Mutations in a minibinder against the Amycolatopsis glycerol operon regulatory protein

The starting design was a 94-residue minibinder that laid its second and third helices against a largely helical face of the glycerol operon regulatory protein from Amycolatopsis. All structures and outcomes here are predictions, untested by experiment.

Target sequence: MSHGRHFVRSVARAMAVLHAFSADRPELTLSQAAKATGLDRATVRRLLLTLTELGYVTRHDRVFRLAPRTMDLGRAYLAGQSALAAPDHQS

Starting binder: SRARRLRRELEELAEEYSERFRRAFREGVISPREFEDLIDYLERMRAHILELLRRGREDEAAALLDILEKAFIAAQNEVEEERRRLERRRRGIP

From helix 2, the binder's L38, Y41, R44, M45 and H48 covered the target between M71 and Q81. Helix 3 ran from L64, against target Y77, past the target's H19 and the following loop, to the strand carrying target R65 and L66.

1. The first round made I73L in helix 3, and computed binding went down. Isoleucine had fitted against target S22, A23, P26 and L66. Leucine lost P26, and binder I67 also came away from target L73. Both side chains are hydrophobic and equal in size, so the position of the branch probably mattered. The starting design remained the baseline.

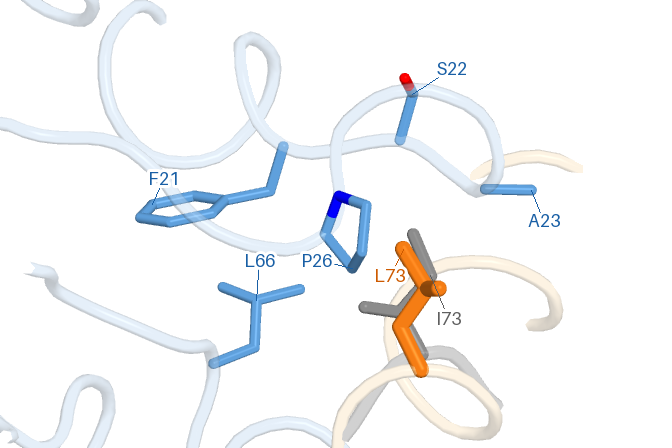
I73L beside target F21, S22, A23, P26 and L66, with the old side chain gray, the new one orange and target residues blue. Dashes in these pictures mark polar contacts in a single prediction; a bond that most other predictions lack is treated as absent in the text.

2. F72M, also in helix 3, had a positive predicted effect and entered the baseline. Phenylalanine had made no steady contact with the target, and methionine only grazed target M71, but binder A75 now rested on that residue too. The benefit may have been indirect, with a more flexible side chain letting the helix settle.

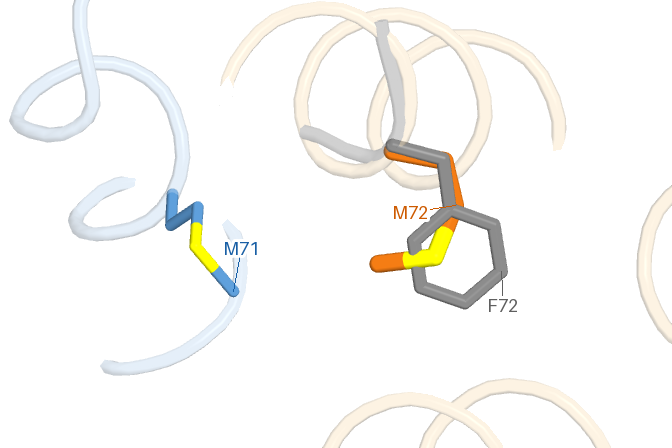
F72M with target M71.

3. With A74L in helix 3, computed binding fell sharply. Alanine had sat against target L66 and A67, whereas the leucine variant could not be placed reliably on the target. The likely reason is that the helix approached too closely here to accommodate much more than a methyl group. Alanine stayed.

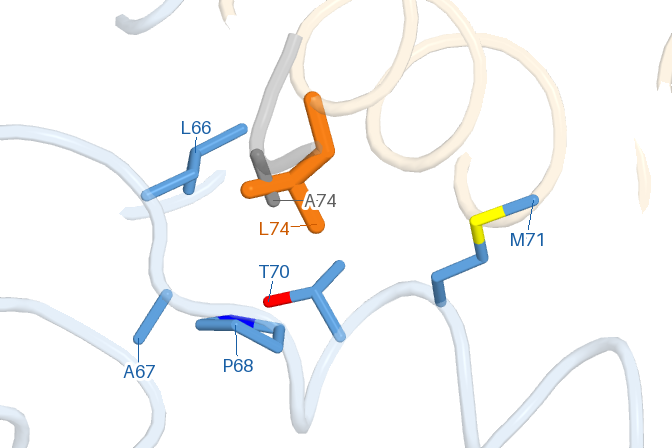
A74L with target L66, A67, P68, T70 and M71.

4. N77E, a turn further along, made the design much less likely to bind, by the model, and was dropped. Asparagine had leaned on target R65 and hydrogen-bonded to the backbone of target L66. Glutamate formed a salt bridge with R65, but gave up the backbone bond and brought its negative charge near target E27. Those costs apparently outweighed the new ion pair.

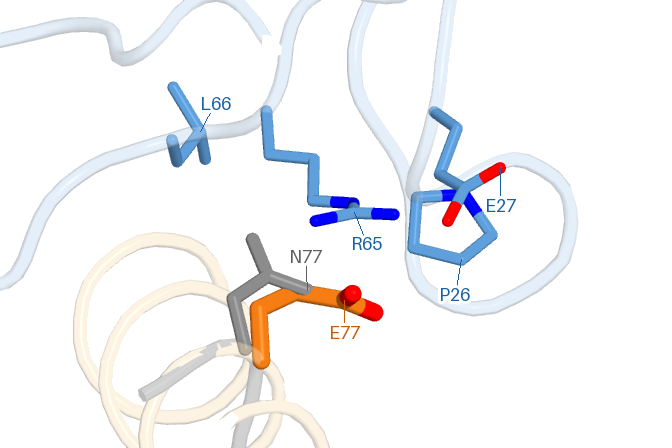
N77E among target P26, E27, R65 and L66.

5. L64W, early in helix 3, was expected to give a weaker binder and was not kept. Tryptophan lay on target Y77 just as leucine had, while binder I67 lost its contact with target L73. The larger ring found no new partner and may have disturbed the neighbouring packing.

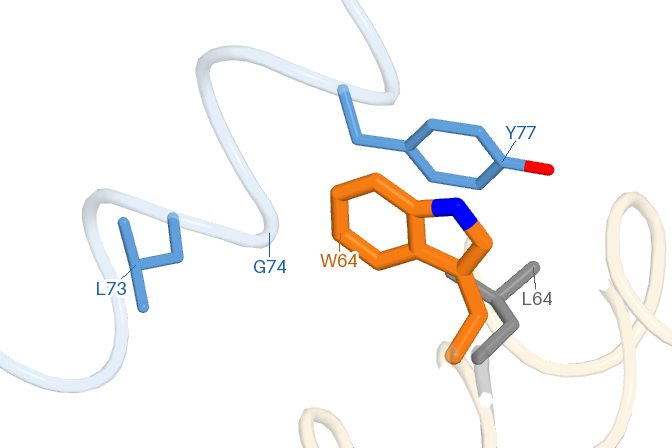
L64W beside target L73, G74 and Y77.

6. Computed binding went up with M45L in helix 2, which joined F72M in the baseline. Methionine had touched target G74 and L78; leucine touched target Y77 and L78, although later models of this design put it back on G74. A change of partner therefore seems a less likely explanation than the fit of a compact, less flexible hydrophobic side chain.

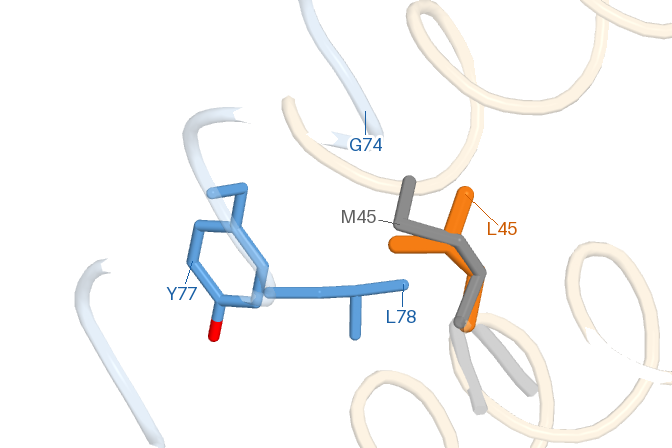
M45L with target G74, Y77 and L78.

7. The predicted effect of Y41V in helix 2 was strongly negative. Tyrosine had spread across target M71, G74 and R75 and hydrogen-bonded to the backbone of the first two. With valine, no dependable binding arrangement emerged, presumably because it offers neither the reach of the ring nor a hydroxyl. Tyrosine was retained.

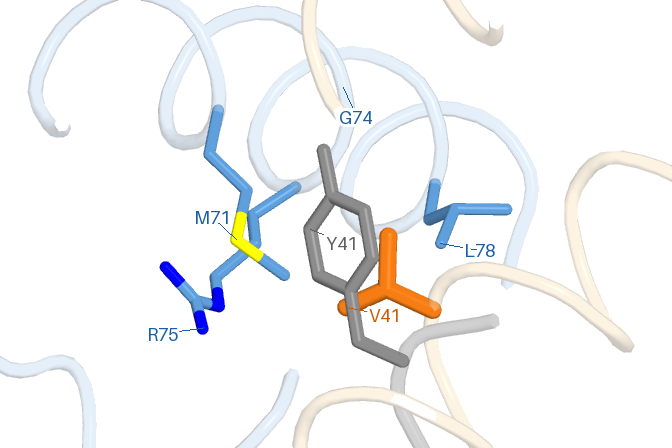
Y41V alongside target M71, G74, R75 and L78.

8. D66F in helix 3 made the design more likely to bind, by the model, and was carried forward. Aspartate had hydrogen-bonded to target H19, whereas phenylalanine lay against both target M15 and H19. Elsewhere, binder E69 lost its bond to the backbone of target A23, and binder K70 and A74 parted from target H19 and A67, respectively. Covering nonpolar surface with an aromatic ring seems to have more than repaid those losses.

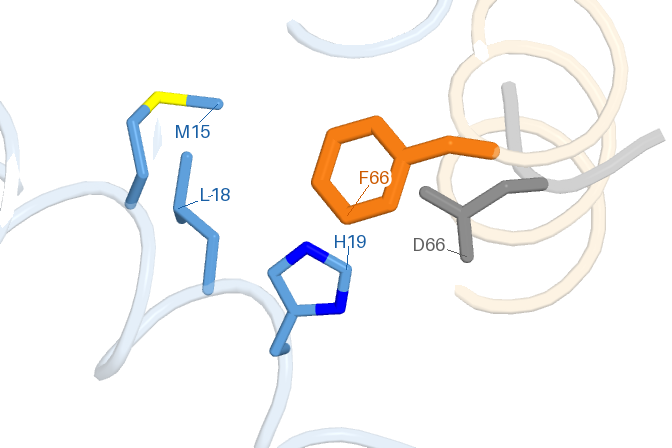
D66F near target M15, L18 and H19.

9. R84Q, late in helix 3, left computed binding about where it was. Arginine had stood near target R65, another positive charge, and glutamine made no consistent contact. Any repulsion was probably mild, as it can be between mobile, solvated side chains. The baseline kept arginine.

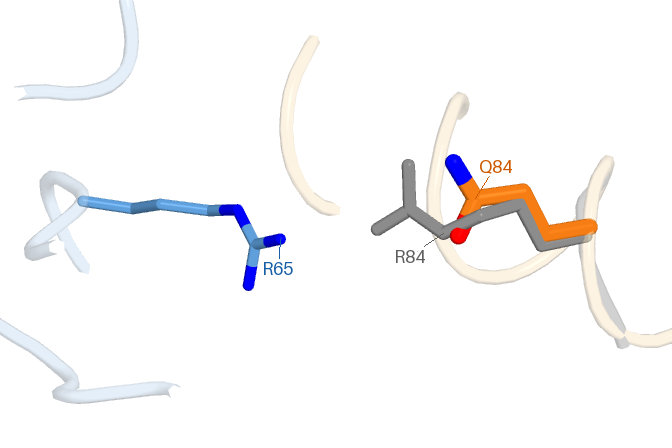
R84Q with target R65.

10. The predicted effect of L52I in helix 2 was neutral, so the baseline held. Either isomer merely brushed target Y77. Binder L45 picked up a contact with that tyrosine to no evident benefit, and position 52 looked too peripheral for branching to matter.

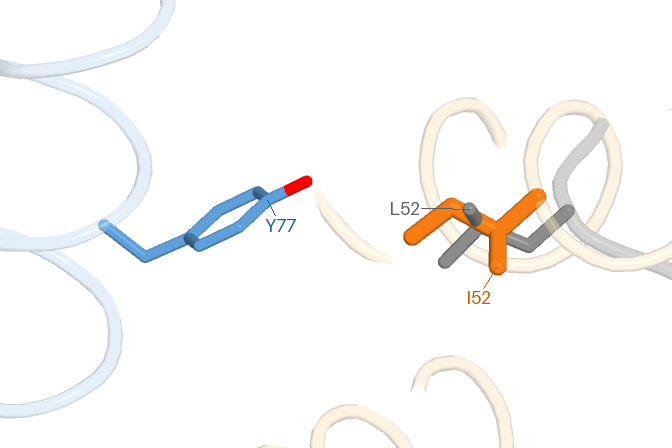
L52I next to target Y77.

11. E78V in helix 3 was expected to bind about as well as the baseline and was not adopted. Glutamate and valine both rested on target P68, which suggests that the contact needed only a little aliphatic surface and owed little to the charge.

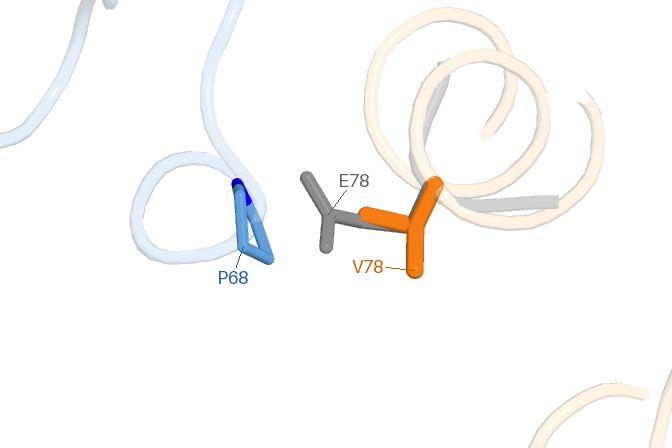
E78V beside target P68.

12. Computed binding dropped with I67W in helix 3, and isoleucine stayed. It had contacted target L73, and tryptophan kept that partner while reaching target M15 and L18. Binder L45 also gained target Y77, but binder F66 lost target M15. The adjacent aromatic rings may have competed for the same patch.

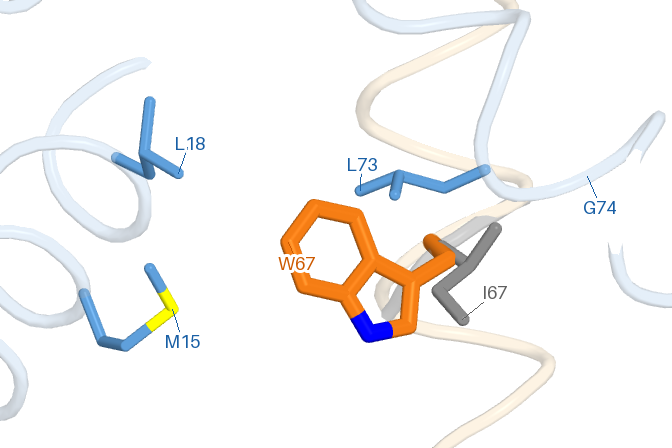
I67W among target M15, L18, L73 and G74.

13. N77W left the design about equally likely to bind, by the model, and the baseline was unchanged. Tryptophan exchanged asparagine's backbone hydrogen bond with target L66 for one with target P26, and lay against target P26, E27 and R65. Binder F66 additionally reached target L18. Together with round 4, this suggests that the position suited an uncharged side chain able to bond to the target backbone.

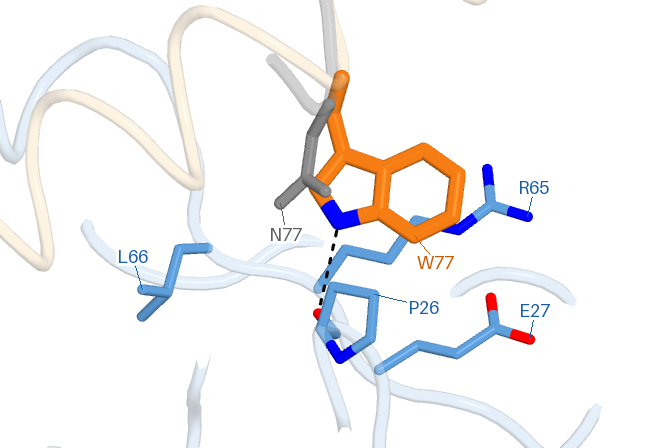
N77W with target P26, E27, R65 and L66.

14. Y17E in helix 1 had no appreciable predicted effect and was set aside. Tyrosine had only skimmed target A23, and glutamate had no lasting target contact, consistent with a position at the fringe of the interface.

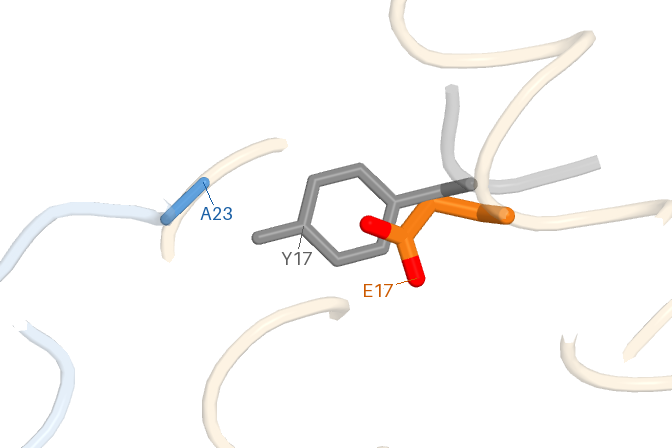
Y17E near target A23.

15. L45F was expected to make a far weaker binder, and leucine was kept. Phenylalanine retained leucine's contacts with target G74 and L78 and added target Y77, while binder K70 gained a hydrogen bond to the backbone of target L18. These contacts do not explain the decline, though the rigid ring may have been too bulky between the helices.

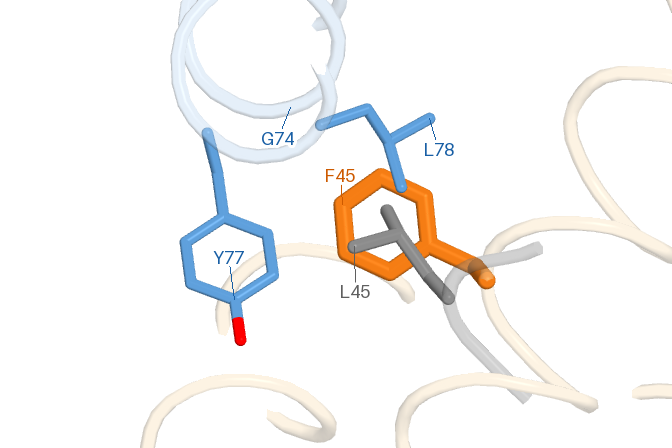
L45F alongside target G74, Y77 and L78.

16. Computed binding hardly moved with R44S in helix 2, which was not taken forward. Serine still touched target L78, as arginine had, so neither the long side chain nor its charge appeared to be needed.

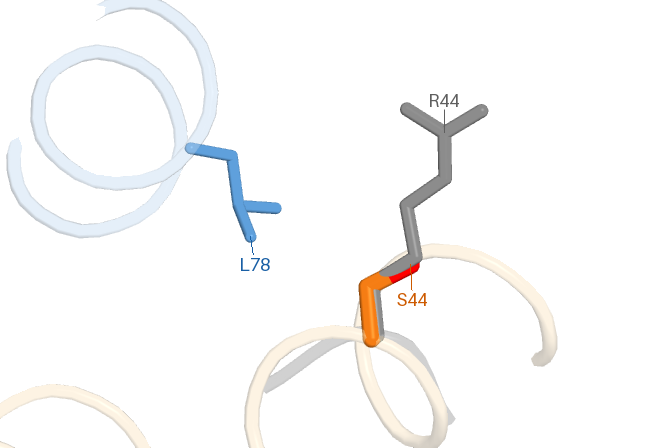
R44S with target L78.

17. L45A had a large negative predicted effect and was discarded. Alanine kept target L78 but no longer reached target G74, and a new contact between binder H48 and target L78 did not make up for it. A methyl group probably left underfilled a space that leucine occupied well.

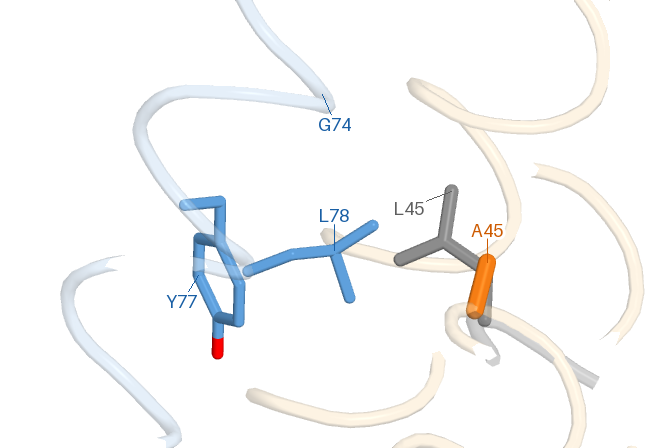
L45A beside target G74, Y77 and L78.

18. A74L, repeated on the baseline that now included M45L+D66F, again sent computed binding steeply down. Alanine had been touching target L66, and with leucine the model once more found no convincing placement. The intervening mutations had apparently opened no extra room.

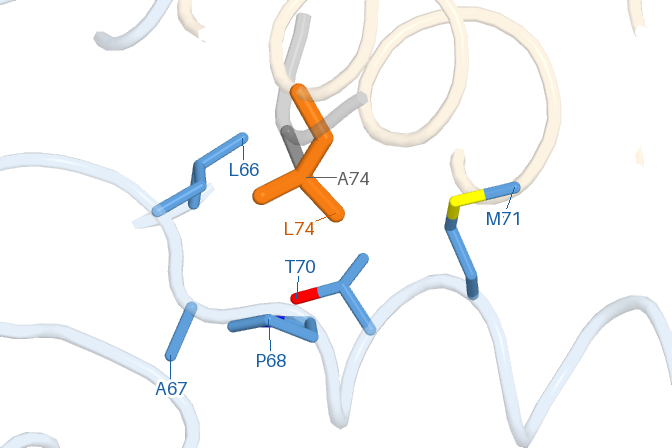
A74L among target L66, A67, P68, T70 and M71.

The best design overall was F72M+M45L+D66F. Its interface was confidently modelled, and it was expected to be a far stronger binder than the starting design.

Final binder: SRARRLRRELEELAEEYSERFRRAFREGVISPREFEDLIDYLERLRAHILELLRRGREDEAAALLFILEKAMIAAQNEVEEERRRLERRRRGIP

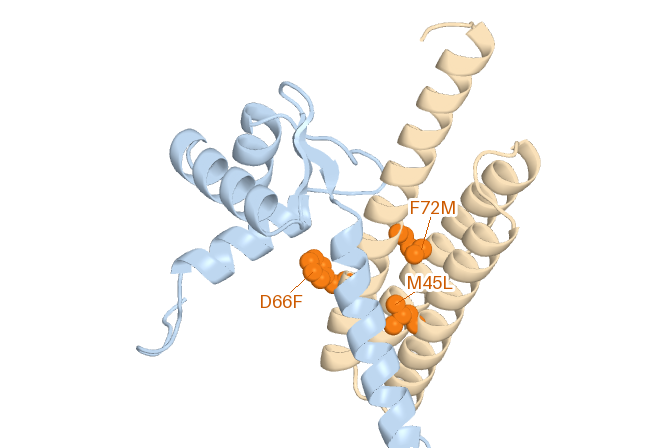
The whole final complex, with the target pale blue, the binder pale orange and side chains that differ from the start as orange spheres.

Against this target, the predictions favor a pair of helices with closely fitted, mostly hydrophobic side chains. On binder helix 2, they favor tyrosine at 41, covering target M71, G74 and R75 and bonding to the backbone, and leucine at 45, against target G74 and L78. On helix 3, they favor phenylalanine at 66 over target M15 and H19, leucine at 64, isoleucine at 67 and 73, methionine at 72, and a small alanine at 74 against target L66. At binder position 77 they favor an uncharged hydrogen-bond donor, either asparagine or tryptophan.

The changes to avoid in the binder, by the model, are above all valine at 41, alanine or phenylalanine at 45, leucine at 74, and glutamate at 77 near target E27. Tryptophan at 64 or 67 and leucine at 73 carried smaller predicted costs. Binder positions 17, 44, 52, 78 and 84 each tolerated the one substitution tried.